The binder covers a surface formed by a helix near the target's N-terminus and a strand near its C-terminus. The target is the bacterial UPF0102 protein EYP17_01920, and the binder is a nanobody, numbered sequentially along its chain rather than by an antibody scheme.

Target: MKRTERGKFGEDVAVRWLEGKGIKILAKNFKVRGGEVDLVAQEGDVLAFVEVKTGRPWAFGPPESWVTPRKRKHLVRAARSYLAKNPWDGEVRFDVLAVEVRGDEVHVRHLRDAFRPE

Starting nanobody: QVQLQESGGGLVQAGGSLRLSCAASGSLSNSLGMGWYRQAPGKEREFVATISRGGSTNYADSVKGRFTISRDNAKNTVYLQMNSLKPEDTAVYYCAVLQRNPGDPGLLILYWGQGTQVTVSS

Structure prediction before any mutation:
Amino acid sequence: MKRTERGKFGEDVAVRWLEGKGIKILAKNFKVRGGEVDLVAQEGDVLAFVEVKTGRPWAFGPPESWVTPRKRKHLVRAARSYLAKNPWDGEVRFDVLAVEVRGDEVHVRHLRDAFRPE
Amino acid sequence: QVQLQESGGGLVQAGGSLRLSCAASGSLSNSLGMGWYRQAPGKEREFVATISRGGSTNYADSVKGRFTISRDNAKNTVYLQMNSLKPEDTAVYYCAVLQRNPGDPGLLILYWGQGTQVTVSS
Repeated sequence: MKRTERGKFGEDVAVRWLEGKGIKILAKNFKVRGGEVDLVAQEGDVLAFVEVKTGRPWAFGPPESWVTPRKRKHLVRAARSYLAKNPWDGEVRFDVLAVEVRGDEVHVRHLRDAFRPE
Repeated sequence: QVQLQESGGGLVQAGGSLRLSCAASGSLSNSLGMGWYRQAPGKEREFVATISRGGSTNYADSVKGRFTISRDNAKNTVYLQMNSLKPEDTAVYYCAVLQRNPGDPGLLILYWGQGTQVTVSS
């Protein structure tokens, strides 16, 4: 699989996996100046901004290594822009969903509440 | 336990159309979706399009607007309508099913068909 197509596959897997758990996908690839988020999802009363990581073992390392400080800032910026357009009264959460492909096996790990905004 | 049978490949001139079909047999109770991948000579297999049981679709950027994936749930069959074909679309096209492993919540398994050749001449 090409590097650019690995990202698209990983995002599709993430969407299918989350939907299979009854989590509603509200937006995909939401982008603003200086920010982006792969998925915006609703899990019950929680609005989750989800970063999808594909193809790297570090995605299974300690939670603080899953999202860099720079990426955290980009995610928070995207989330604030989304909320300005789509008000939400419930909890807001930042998640990581790691997707690793090993031959015919696809391993998915969902880290809820991966970081809190500073 | 899932077996996939593709059909509909062939030779077509650039700008033409083809429709691929993939029939699935076996249990699909743990299926998250079905889709199409392709592999050109000397290249890695790449994502083309998927469709969920509820009809939600996803496409690779290179095929958006030209390819349409659809599903007949009663027949457990997935279709890929390929329009405005380009020589770059030449590849073996594989049907795939993504299934959840009930014994391991973080493990999914991809099942593959045999592939069908699509050749687009200039």

At the start, the binder's framework and CDR2 lie against the target helix around Phe9, Asp12 and Arg16, while CDR3 pairs its backbone with target residues 104 to 108. Nothing here is measured in a lab: every structure and every effect comes from computational prediction.

With Leu110→Phe in place, the target is predicted to be engaged better than by the starting design. This CDR3 residue still touches target Phe9 and Val106 and keeps its backbone hydrogen bond to Asp104, against which it now also packs. The larger ring probably fills this mostly hydrophobic site more fully. The change is carried forward.

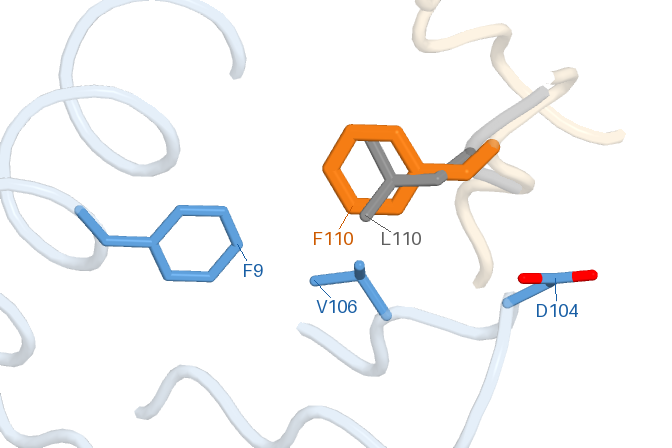
Leu110→Phe beside target Phe9, Asp104 and Val106, with the old side chain gray, the new one orange and target residues blue. The close-ups each come from a single predicted structure, whose polar contacts are dashed; only those that persist from model to model count as bonds in the text.

In the mutant combining Asn58→Tyr and Arg100→Ser, the modelled interaction is greatly weakened. Beforehand, Asn58 in CDR2 rests on target Asp12, and Arg100 in CDR3 only grazes target Gly20. The mutant cannot be placed reliably, so neither change can be singled out.

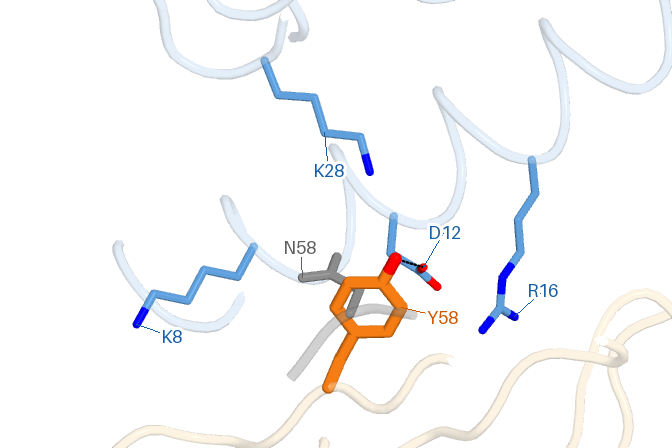
Asn58→Tyr with target Lys8, Asp12, Arg16 and Lys28.

Introduced together in CDR3, Leu108→Trp and Ile109→His are a large setback for predicted binding. Leu108 sits against target Trp17, Val106 and Val108, and Ile109 against target Glu105. No dependable complex emerges. Tryptophan may be too bulky for the leucine's site, but the histidine could also be responsible.

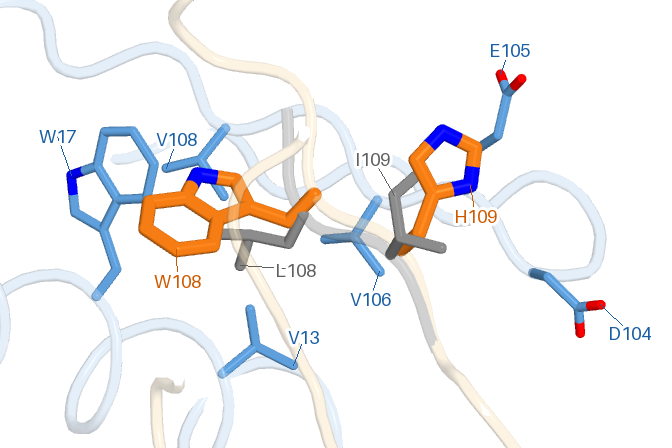
Leu108→Trp and Ile109→His with target Val13, Trp17, Glu105 and Val106.

The short version for Thr50→Ser: likely better binding. This CDR2 position keeps its hydrogen bond to target Asp12 but no longer packs against Asp12 and Arg16, and the binder's Thr57 backbone gains a hydrogen bond to target Lys28. Losing the methyl group may let CDR2 settle more comfortably. Ser50 joins Phe110 in the best design so far.

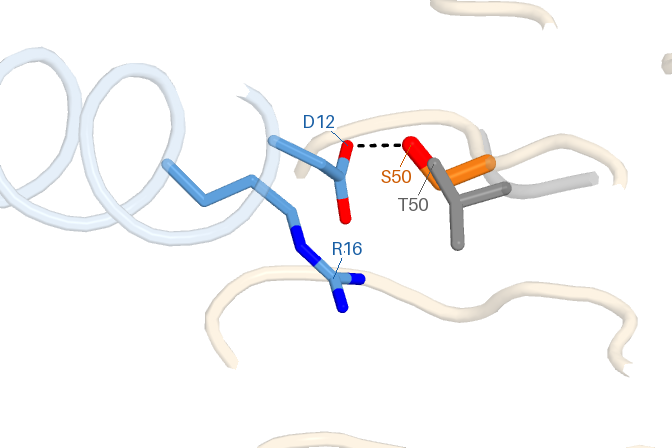
Thr50→Ser with target Asp12 and Arg16.

Gly35→Trp with Asn58→Lys gives a predicted affinity that is compromised. Trp35 in CDR1 reaches target Phe9 and Arg16, but the binder's Tyr37 loses its contacts with both. Lys58 gives up the asparagine's hydrogen bonds to target Asp12 and Lys28 and brings a positive charge near that lysine. Either displacement or repulsion could account for the loss.

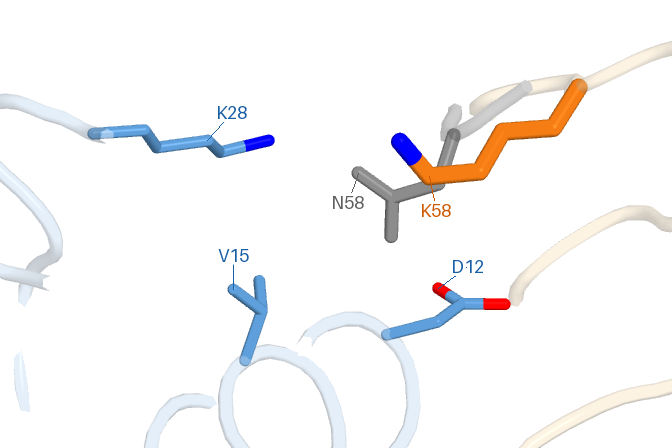
Asn58→Lys with target Asp12, Val15 and Lys28.

Modeling suggests that, upon Leu107→Tyr, the binder loses much of its affinity. Leu107 lies on target Glu105 and His107, within the stretch of CDR3 that pairs with the strand. A bulkier ring may disturb that pairing, though without a trustworthy pose the cause stays open.

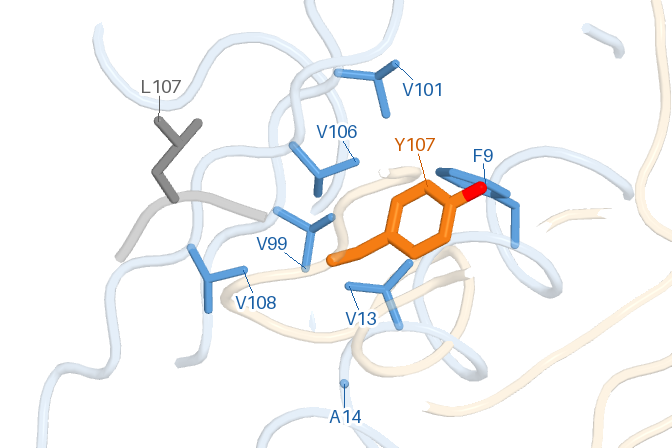
Leu107→Tyr laid onto the earlier design's pose, with target residues including Phe9, Val13, Val106 and Val108.

With Gly106→Asn in place, the target is predicted to be engaged about as well as by the best design so far. Both residues form the same backbone hydrogen bond with target Val108, which may be why the side chain matters little. The change is not kept at this step.

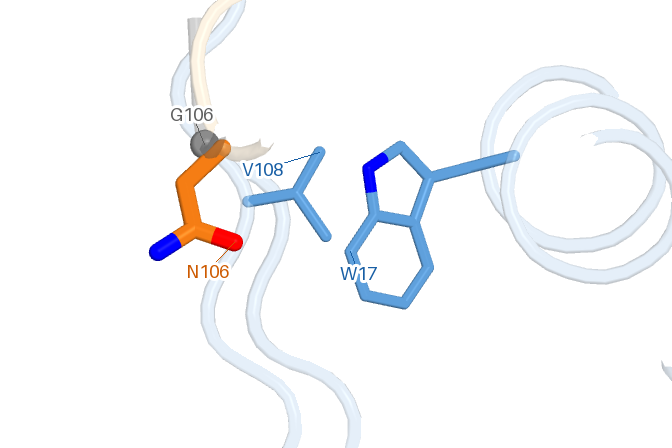
Gly106→Asn with target Trp17 and Val108.

In the Ser52→Arg mutant, the computed interaction is much weaker. Ser52 in CDR2 touches target Arg16 and hydrogen-bonds to Glu19. Arginine makes a salt bridge with Glu19 and reaches Val15, but it also approaches target Lys28, and the binder's Ser56 and Thr57 lose hydrogen bonds. Its bulk and charge appear to cost more than the salt bridge returns.

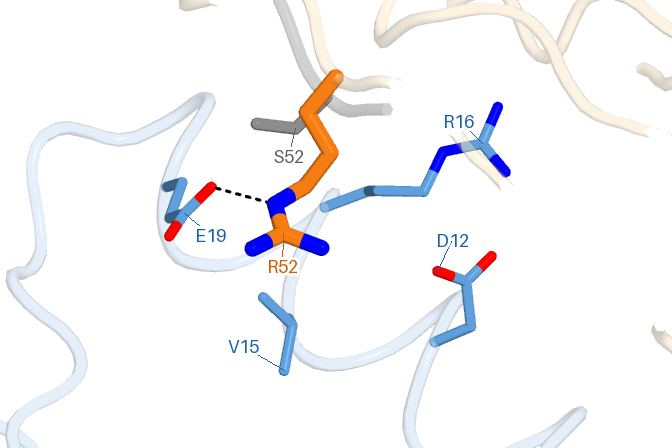
Ser52→Arg with target Asp12, Val15, Arg16 and Glu19.

Introduced into this binder, Asn58→Arg is a setback for predicted binding. The asparagine's hydrogen bonds give way to a salt bridge with target Asp12 and packing on Val15. However, the new charge sits near target Lys28, which loses its bond to the binder's Thr57. As with lysine, positive charge seems poorly placed here.

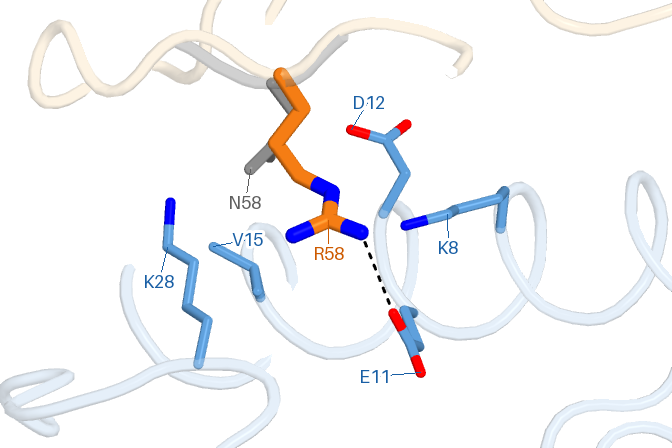
Asn58→Arg with target Lys8, Asp12, Val15 and Lys28.

The short version for Ser52→Tyr: likely far worse binding. The ring packs on target Asp12, Val15 and Arg16, but the serine's bond to Glu19 disappears, as do the hydrogen bonds from the binder's Gly33 and Tyr37 to Arg16. Since neutral tyrosine fares as poorly as arginine, size is the likely shared problem.

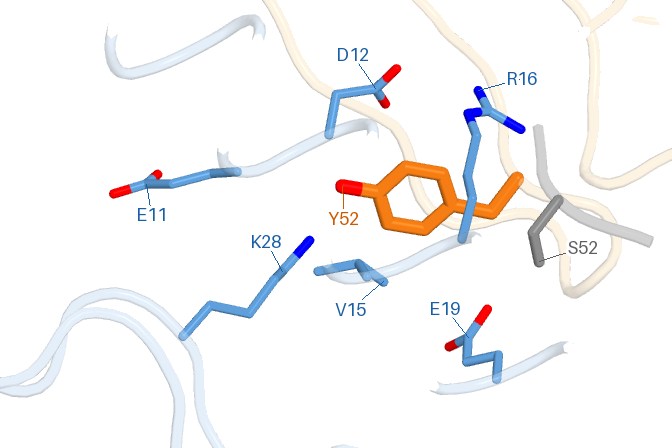
Ser52→Tyr with target Asp12, Val15, Arg16 and Glu19.

Leu98→Asp gives a predicted affinity that is severely compromised. This CDR3 residue trades packing on target Arg16 for a salt bridge with it. Meanwhile the binder's Gly33 and Tyr37 lose their bonds to Arg16, and its Phe47 leaves target Phe9. The acid may draw the arginine away from its existing partners while removing useful hydrophobic cover.

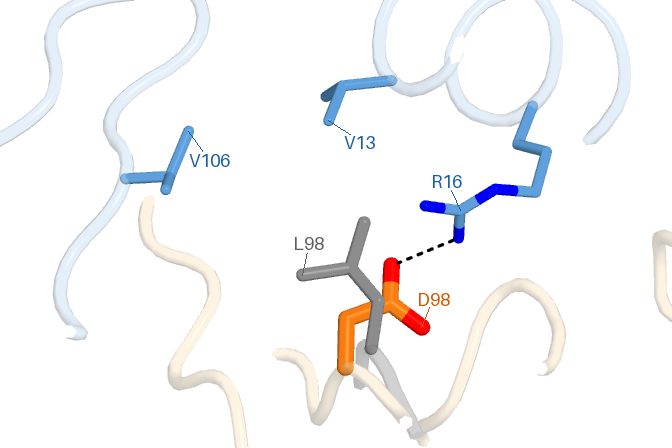
Leu98→Asp with target Val13, Arg16 and Val106.

Modeling suggests that, upon Ser50→Asp and Ser52→Gly, the binder loses affinity. Asp50 forms a salt bridge with target Arg16 but faces the like charge of Asp12, to which serine was hydrogen-bonded. Gly52 loses the bond to target Glu19 and hardly reaches Arg16. The binder's Gly33 and Tyr37 again release Arg16, and the two changes cannot be separated.

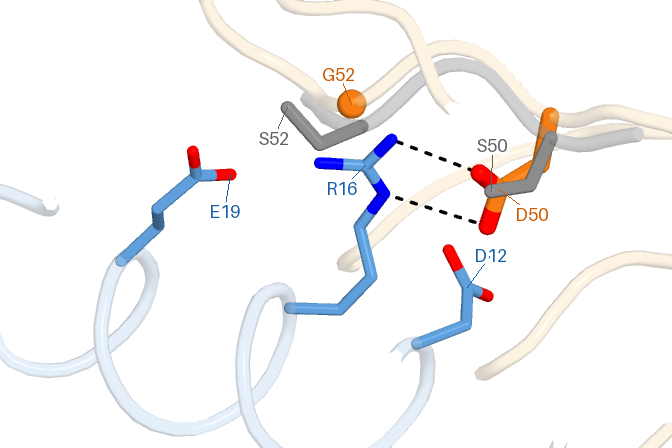
Ser50→Asp and Ser52→Gly with target Asp12, Arg16 and Glu19.

With Leu98→Glu and Arg100→Met in place, the target is predicted to be engaged far worse than by the best design so far. Leu98 rests on target Arg16, whereas Arg100 only brushes target Gly20 and Lys21. The mutant has no reliable pose. The result echoes aspartate at 98, although methionine may contribute.

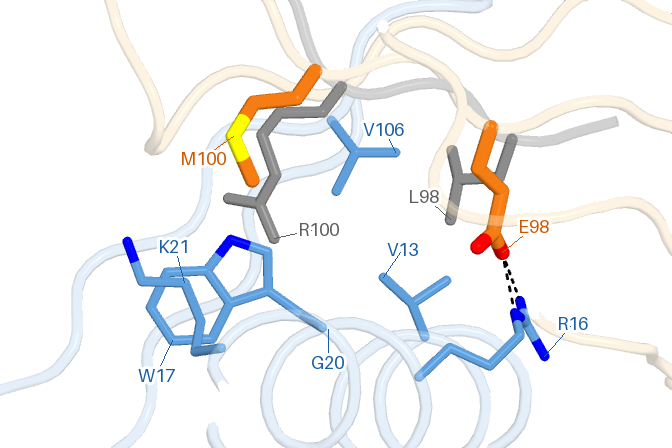
Leu98→Glu and Arg100→Met with target Val13, Arg16, Trp17, Gly20 and Lys21.

In the Leu108→Gln mutant, the modelled interaction is sharply weakened. Glutamine keeps the backbone bond to target Val106 and the contact with Trp17, but loses the packing on Val108. A polar amide is probably a poor match for these hydrophobic neighbors.

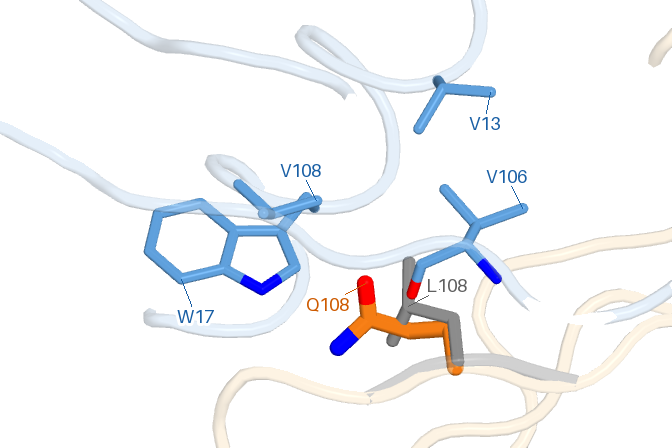
Leu108→Gln with target Val13, Trp17, Val106 and Val108.

Introduced at the same position, Leu108→Lys is a large setback for predicted binding. No credible pose is found. Placing a charge where leucine meets target Trp17 and Val108 would be costly, in line with the glutamine result.

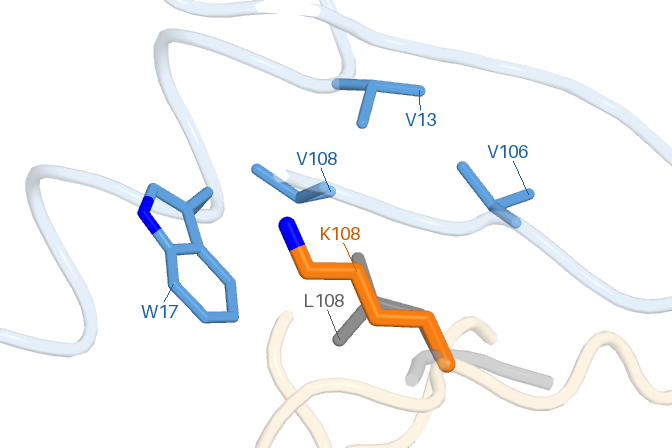
Leu108→Lys laid onto the earlier design's pose, with target Val13, Trp17, Val106 and Val108.

The short version for Asn58→Asp with Gly106→Asn: likely better binding. Asp58 replaces the asparagine's hydrogen bonds with salt bridges to target Lys8 and Lys28. These apparently outweigh its closeness to target Asp12 and the loss of the bridge between the binder's Asp61 and Lys8. Asn106 keeps the backbone bond to target Val108. Because Gly106→Asn alone is neutral in the same design, Asp58 is the likely source of the gain. Both changes are kept.

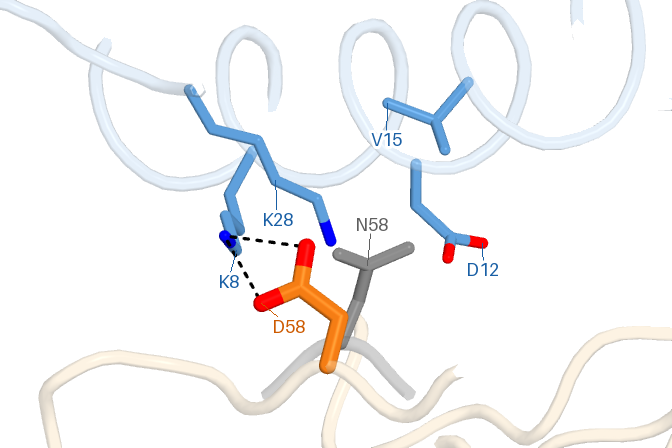
Asn58→Asp with target Lys8, Asp12, Val15 and Lys28.

The best design overall carries Thr50→Ser, Asn58→Asp, Gly106→Asn and Leu110→Phe. It is predicted to bind far better than the starting nanobody, with a confidently modelled interface.

Final nanobody: QVQLQESGGGLVQAGGSLRLSCAASGSLSNSLGMGWYRQAPGKEREFVASISRGGSTDYADSVKGRFTISRDNAKNTVYLQMNSLKPEDTAVYYCAVLQRNPGDPNLLIFYWGQGTQVTVSS

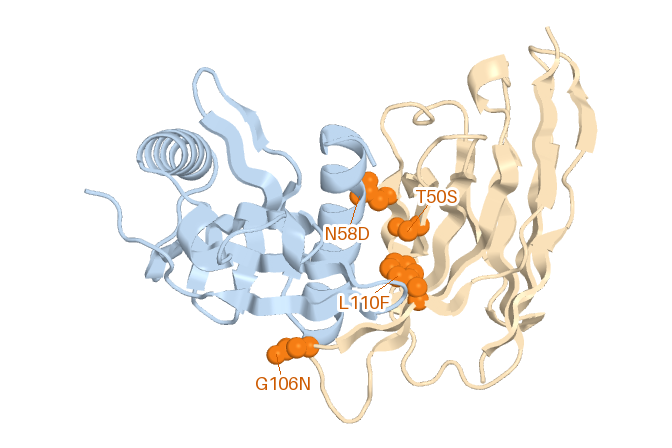
The whole final complex, with the target pale blue, the binder pale orange and the side chains that differ from the start as orange spheres.

Against this target, the predictions favor a CDR3 that pairs its backbone with the target strand and covers the hydrophobic patch of Phe9, Val13, Trp17, Val106 and Val108. That means phenylalanine at binder position 110 and leucine at 98, 107 and 108, while 106 accepts glycine or asparagine. In CDR2 they favor small serines at 50 and 52, and an aspartate at 58 between target Lys8 and Lys28. The better designs also keep target Arg16 hydrogen-bonded to the binder's Gly33 and Tyr37.

The predictions disfavor bulky residues at 52, tyrosine at 107, positive charge at 58, an acid at 98, and polar or charged side chains at 108. A new salt bridge is not enough on this surface when it displaces existing contacts that count for more.